# Mutations in a nanobody directed at a DUF2442 domain-containing protein

A tyrosine near the C-terminus of the target, a DUF2442 domain-containing protein, marked the place where the nanobody's complementarity-determining regions (CDRs) converged. Beside it lay strands bearing both hydrophobic side chains and lysines. All structures and binding outcomes described here were predicted by a model, not measured.

Target sequence: MYLAIMNVKPLIDYQLLLTFENGEKRIFDMKPYLDKGIFKELKDEKKFKSVRVSFDSIEWCNQADIDPEVLYEKSVKYSLQ

Starting nanobody sequence: EVQLVESGGGLVQPGGSLTLSCAASGFTFSIILEAWYRQAPGKKRELVAGIWFNGTVQYMDSVKGRFTISRDNAKNSVYLQMNSLRAEDTAVYYCATNFLEDSDSLGDYDALVLWGQGTLVTVSS

A model of the two together, with the target as the first chain:
């Protein structure tokens, strides 16, 4: 069972702000993935910023995507102040 | 207007120390990440140090043990203490902040980035 991603915003330093369907906002660090396969292309800032919600998760313009369970499990919860 | 103002740059000898400051004005809430970047002439901008909303810090390898990032929430300011400076640390240093604009309506928000104008650090004998 997984939570769908409802919104994604690219941040500085290859971070992503994610909003999940349960309303949680979480921050996901892409840096550990940038040396792996198709994700290497995302070091290009323009390509990194192309991220969008796709099929309950996220996708970049080069068709890279990430499993929504990974996005949830490896992110840090962020609370608005 | 929301602004970041850097200060503390200057000319220093190798082995010396400088403290950079980055003061934010126009907002006090919803910070995600505050960071120092640097750019030497002809080189790409690189992350030097970052401090997250929860206090977690990160440093590039070449500055670990020499530089310390810290935040003073009461002053809305971020500092970079630079010790044991080397010629390779010569660069324009920029502070950057990702923050959420506090719109409060229906959970909608914009993630914004703001950059300072930069402060020059020159390490030279």

The nanobody covered target Tyr78, Leu11, Ile12, Leu17 and Ile27, while its framework met target Asp13. Each mutant was built from and compared with the baseline, the best nanobody so far, beginning with this sequence.

## p.Ile32Trp/p.Gln58Val

Ile32 in CDR1 lay against target Leu11, Ile27 and Tyr78, while Gln58 in CDR2 grazed target Asp13 and Lys31. With tryptophan and valine in their places, computed binding went down. The mutant could not be placed reliably, leaving its contacts unknown, but the bulky indole may have crowded the space that isoleucine filled.

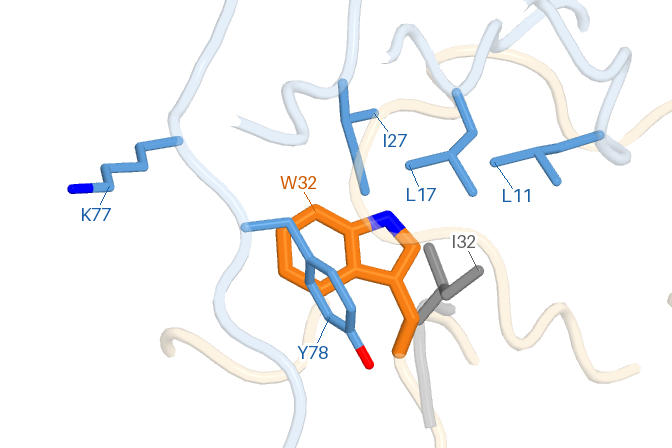
Mutation p.Ile32Trp is overlaid on the baseline pose, with the old side chain gray, the new one orange, and target residues including Leu11, Ile27 and Tyr78 blue. Each close-up shows one of several predicted models, with close polar atoms joined by dashes; a bond that most other predictions lack is treated as absent in the text.

## p.Trp52Val/p.Asn98Ile

Trp52 in CDR2 covered target Gln15 and Ile27. Asn98 in CDR3 touched target Leu11 and Ile12 and hydrogen-bonded to the latter's backbone. The mutant scored below the baseline, and its orientation was uncertain. Valine offers less surface than tryptophan, and an isoleucine side chain cannot hydrogen-bond, so either loss could have mattered.

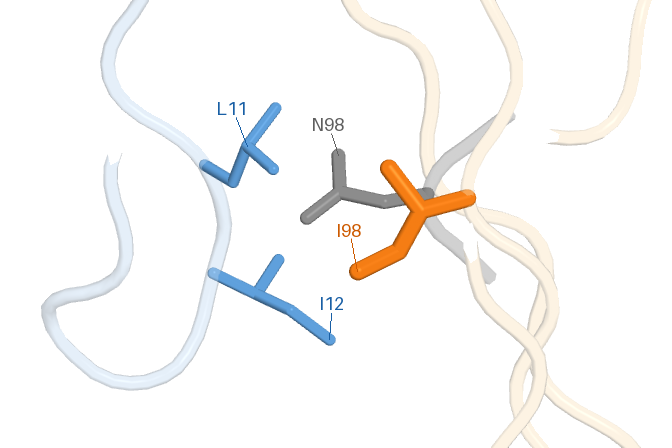
Mutation p.Asn98Ile is shown beside target Leu11 and Ile12.

## p.Trp52Thr/p.Tyr109Pro

Threonine replaced the tryptophan over target Gln15 and Ile27. Proline replaced CDR3 Tyr109, which rested on target Leu17 and Lys25 and hydrogen-bonded to Thr19. The pair was predicted to weaken binding. No dependable complex emerged, plausibly because both aromatic surfaces were gone.

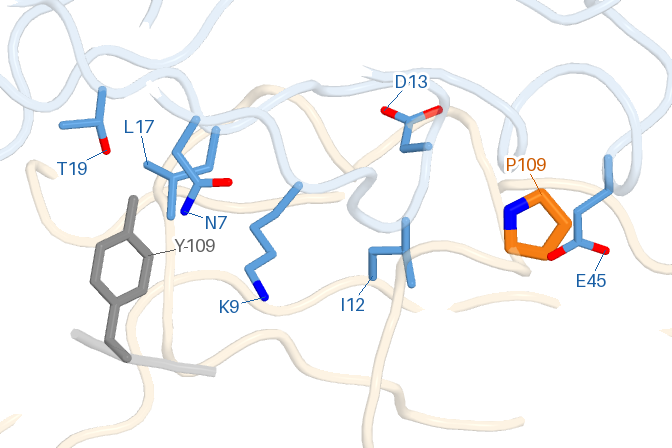
Mutation p.Tyr109Pro is overlaid on the baseline pose near target Lys9, Leu17 and Thr19.

## p.Phe29Ser/p.Leu100Pro

Phe29 in CDR1 had no persistent target contact, whereas Leu100 in CDR3 met target Leu17 and Tyr78. The modelled interface deteriorated, and the new contacts could not be assigned. Proline may have distorted CDR3, or serine may have deprived CDR1 of internal hydrophobic support.

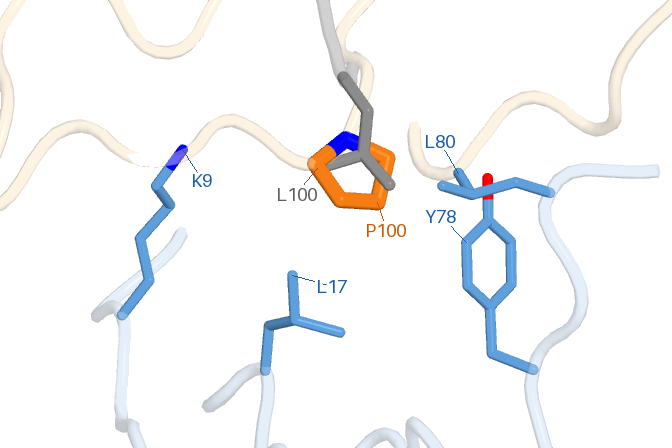
Mutation p.Leu100Pro appears with target Leu17, Tyr78 and Leu80.

## p.Leu100Tyr/p.Asp110Lys

This mutant enlarged the leucine facing target Leu17 and Tyr78 and reversed the charge of CDR3 Asp110, the salt-bridge partner of target Lys9. Computed binding fell. Although the geometry was unresolved, repulsion between the lysines offered a likely explanation, and the larger ring may also have fitted poorly.

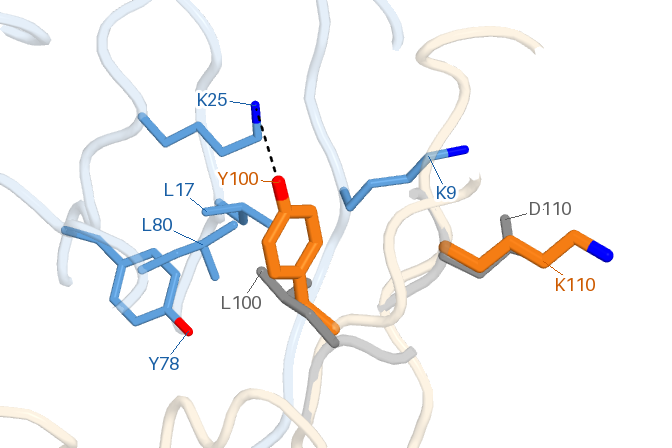
Mutations p.Leu100Tyr/p.Asp110Lys are shown with target Lys9, Leu17 and Tyr78.

## p.Leu100Trp/p.Tyr109Leu

Nanobody Leu100 and Tyr109 both touched target Leu17, the former also reaching Tyr78 and the latter Lys25 and Thr19. Making the first aromatic and the second aliphatic was expected to reduce affinity. The binding mode remained unclear, but the result suggested that hydrophobicity alone could not substitute for shape or a hydrogen-bonding group.

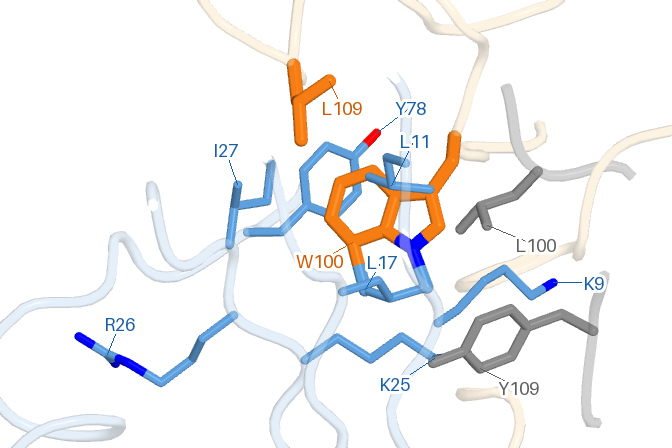
Mutations p.Leu100Trp/p.Tyr109Leu appear among target Leu17, Lys25 and Tyr78.

## p.Tyr109Val/p.Leu112Thr

Valine replaced the tyrosine lying over target Leu17, Thr19 and Lys25, and threonine replaced CDR3 Leu112, which had no regular target partner. This mutant scored below the baseline and lacked a well-defined placement. Valine was probably too short to span the tyrosine's site, though an indirect effect of Thr112 remained possible.

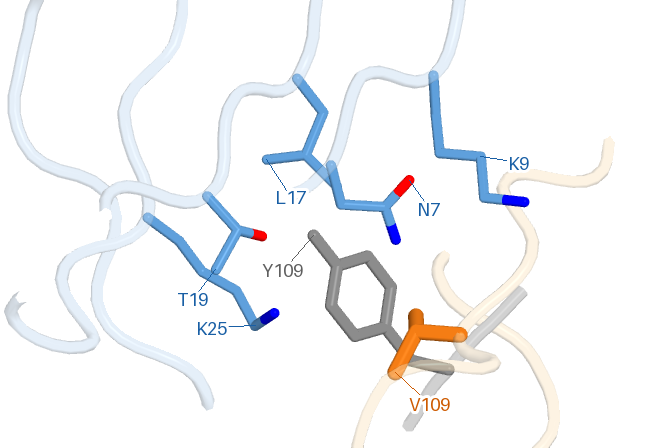
Mutation p.Tyr109Val is shown near target Leu17, Thr19 and Lys25.

## p.Ser30Gln/p.Tyr109Arg

Ser30 in CDR1 shared a backbone hydrogen bond with target Tyr78, and nanobody Tyr109 engaged target Leu17, Thr19 and Lys25. With glutamine and arginine substituted, the modelled interface deteriorated. No trustworthy contacts were available, but a positive charge near target Lys25 may have been a poor replacement for the aromatic ring.

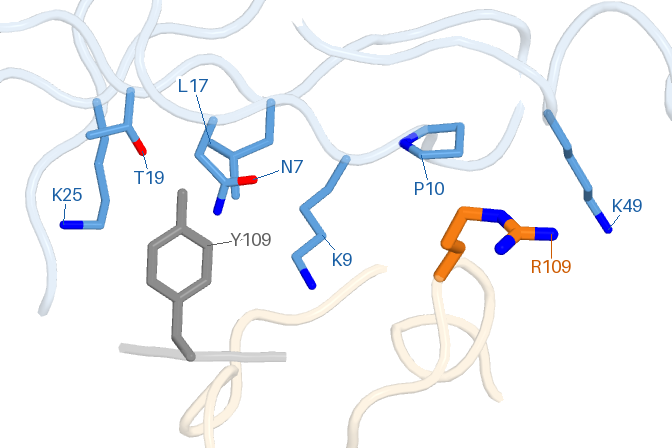
Mutation p.Tyr109Arg is overlaid on the baseline pose beside target Lys9, Leu17, Thr19 and Lys25.

## p.Phe53Tyr/p.Asn98Pro

Phe53 in CDR2 leaned on target Ile27 and Tyr78, while nanobody Asn98 bonded to the backbone of target Ile12. Their mutation was predicted to weaken binding, and the resulting arrangement was uncertain. Proline lacks asparagine's amide and restricts the backbone, while tyrosine's hydroxyl might have been costly to bury.

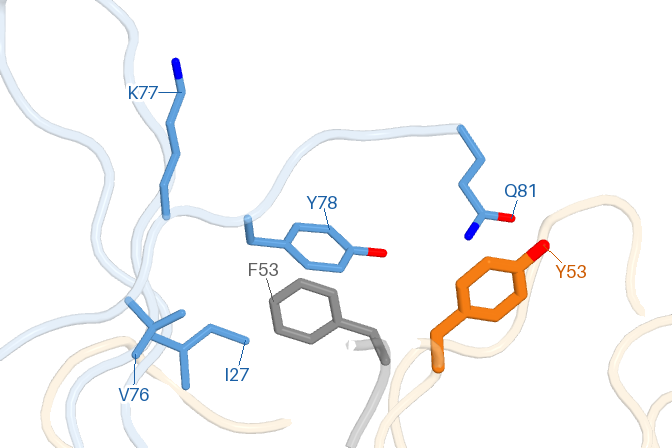
Mutation p.Phe53Tyr is overlaid on the baseline pose near target Ile27, Val76 and Tyr78.

## p.Phe29Leu/p.Ala111Val

Nanobody Phe29 made no lasting contact with the target, and Ala111 in CDR3 touched target Lys9. Computed binding went up, and this mutant became the baseline. Val111 retained target Lys9 and also reached Leu11, while Leu29 still lacked a steady partner. Valine's extra methyl groups probably extended the hydrophobic contact, although the two mutations were not tested separately.

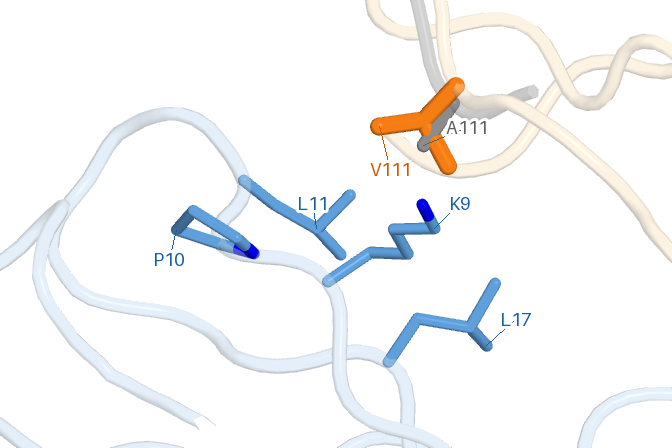
Mutation p.Ala111Val is shown with target Lys9, Leu11 and Leu17.

## p.Ile32Asn/p.Ala96Ile

Nanobody Ile32 sat among target Leu11, Ile27 and Tyr78, whereas Ala96 in CDR3 only brushed target Ile12. The mutant scored far below the baseline, with no reliable orientation. A polar amide was probably ill suited to that hydrophobic cluster, and the larger residue at 96 may have added crowding.

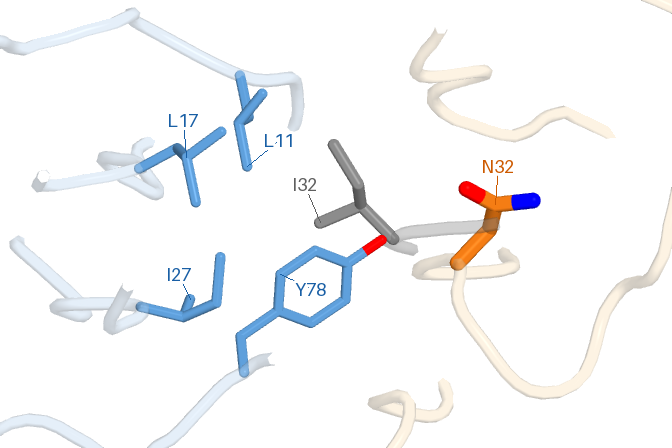
Mutation p.Ile32Asn appears among target Leu11, Ile27 and Tyr78.

## p.Gln58Asn/p.Gly107Arg

In the current baseline, nanobody Gln58 hydrogen-bonded to target Asp13 and Lys31, and Gly107 in CDR3 had no consistent contact. The modelled interface improved, and both mutations were carried forward.

Arg107 lay against target Met6 and formed a backbone hydrogen bond with Asn7, while nanobody Tyr109 gained packing against target Thr19. The shorter Asn58 only skimmed its former partners. The added CDR3 contacts may have outweighed the lost hydrogen bonds, but neither mutation could be credited alone.

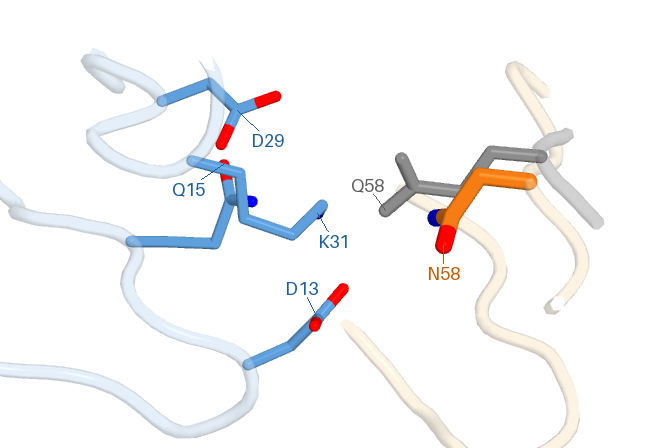
Mutation p.Gln58Asn is shown beside target Asp13 and Lys31.

## p.Phe53Met/p.Ser103Trp

Nanobody Phe53 contacted target Ile27 and Tyr78, and Ser103 in CDR3 lay just within reach of target Lys25. Computed binding dropped sharply, and the complex was poorly defined. Flexible methionine may have failed to replace a flat ring, or tryptophan may have disturbed CDR3.

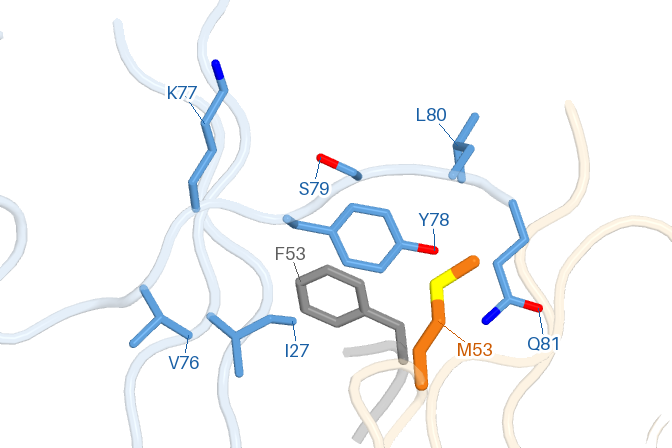
Mutation p.Phe53Met appears with target Ile27, Val76 and Tyr78.

## p.Leu33Gly/p.Asn58Leu

Leu33 in CDR1 now rested against target Leu11, Ile12 and Gln15, while nanobody Asn58 made glancing contact with target Asp13 and Lys31. These mutations were expected to reduce affinity greatly. The new contacts were indeterminate, but glycine presumably left a gap, and leucine at 58 may have suited its charged neighbours poorly.

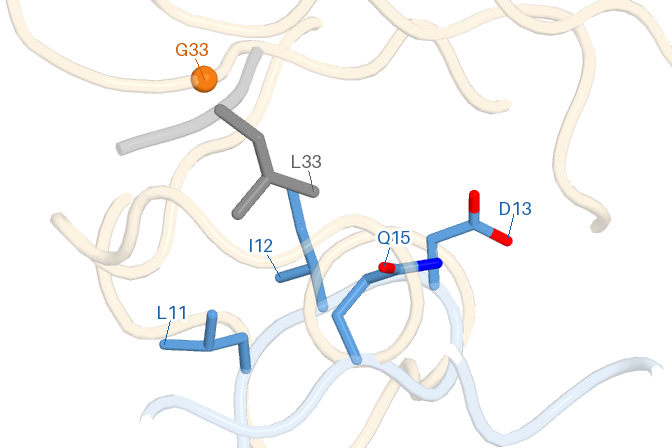
Mutation p.Leu33Gly is overlaid on the baseline pose beside target Leu11, Ile12 and Gln15.

## p.Leu33Trp/p.Ser103Trp

Tryptophan replaced both the leucine against target Leu11, Ile12 and Gln15 and the serine bordering target Lys25. The modelled interface deteriorated severely, and no convincing placement was found. Overfilling position 33 was a plausible cause, but p.Ser103Trp had also accompanied an earlier large decline and could have contributed to both.

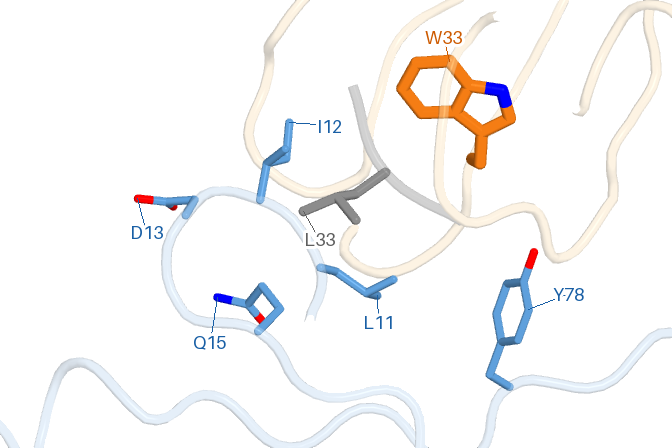
Mutation p.Leu33Trp is shown with target Leu11, Ile12 and Gln15.

## p.Asn98Arg/p.Arg107Asn

Nanobody Asn98 touched target Leu11 and hydrogen-bonded to the Ile12 backbone, while nanobody Arg107 engaged target Met6 and Asn7. The mutant scored far below the baseline.

Asn107 preserved the arginine's contacts, but Arg98 kept only its packing against target Ile12. Nanobody Ile32 lost target Leu11 and Ile27, and nanobody Leu33 lost target Gln15. Gains by nanobody Ser30, Leu47 and Trp52, with target Tyr78, Ile12 and Leu11 respectively, evidently did not compensate. The pattern suggested, without isolating the cause, that the long Arg98 had shifted the centre of the interface.

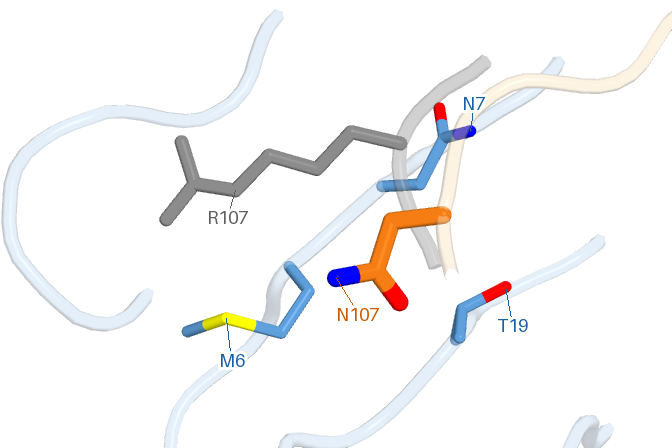
Mutation p.Arg107Asn appears beside target Met6, Asn7 and Thr19.

## p.Asn54Val/p.Leu106Val

Asn54 in CDR2 scarcely reached target Val76, and Leu106 in CDR3 lay over target Thr19 and Gly23. Placing valine at both positions was predicted to weaken binding markedly. With the geometry in doubt, contacts could not explain so large an effect. Valine's shorter reach at 106, or its β-branching in either loop, may have contributed.

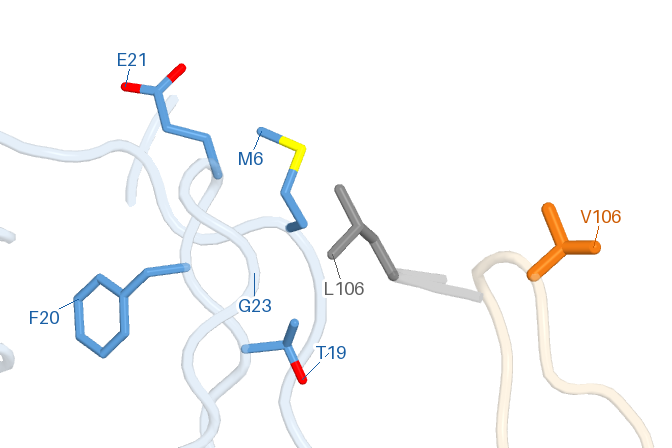
Mutation p.Leu106Val is overlaid on the baseline pose near target Met6, Thr19 and Gly23.

## p.Phe29Leu/p.Gln58Asn/p.Gly107Arg/p.Ala111Val

The best design overall carried these four mutations. It scored far above the starting nanobody, and its interface was predicted with moderate confidence.

Final nanobody sequence: EVQLVESGGGLVQPGGSLTLSCAASGFTLSIILEAWYRQAPGKKRELVAGIWFNGTVNYMDSVKGRFTISRDNAKNSVYLQMNSLRAEDTAVYYCATNFLEDSDSLRDYDVLVLWGQGTLVTVSS

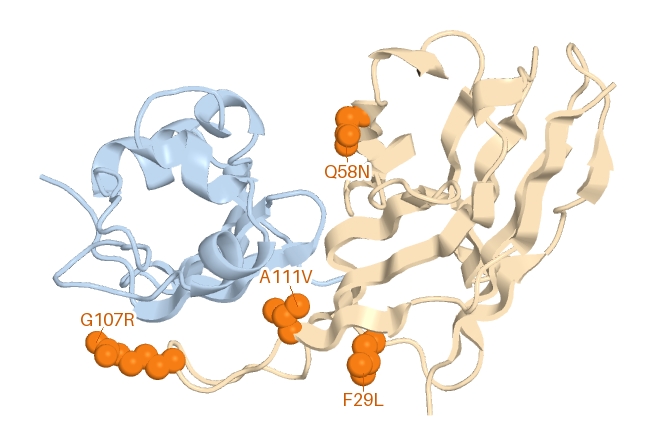
The whole final complex is shown with the target pale blue, the nanobody pale orange, and the side chains that differ from the start as orange spheres.

The predictions favored a closely fitted hydrophobic centre over target Leu11, Ile12, Ile27 and Tyr78. The nanobody supplied it with aliphatic Ile32, Leu33 and Leu100 and aromatic Trp52 and Phe53, while its small, polar Asn98 bonded to the target backbone. In the framework, Tyr37 bonded to the backbone of target Asp13 and Arg45 paired with target Glu45, though neither position was varied.

Along the target strands, the predictions favored broad CDR3 coverage: leucine at 106, a side chain at 107 that reached target Met6, tyrosine at 109 to combine packing with a hydrogen bond to target Thr19, an acid at 110 opposite target Lys9, and valine at 111 against target Leu11.

Because the mutations came in pairs, these individual preferences remained inferences. Taken together, the predictions favored extending contact around an intact centre while avoiding oversized, polar or truncated replacements for its hydrophobic residues, proline at CDR3 contacts, a positive charge at 110, and the loss of nanobody Asn98 or Tyr109.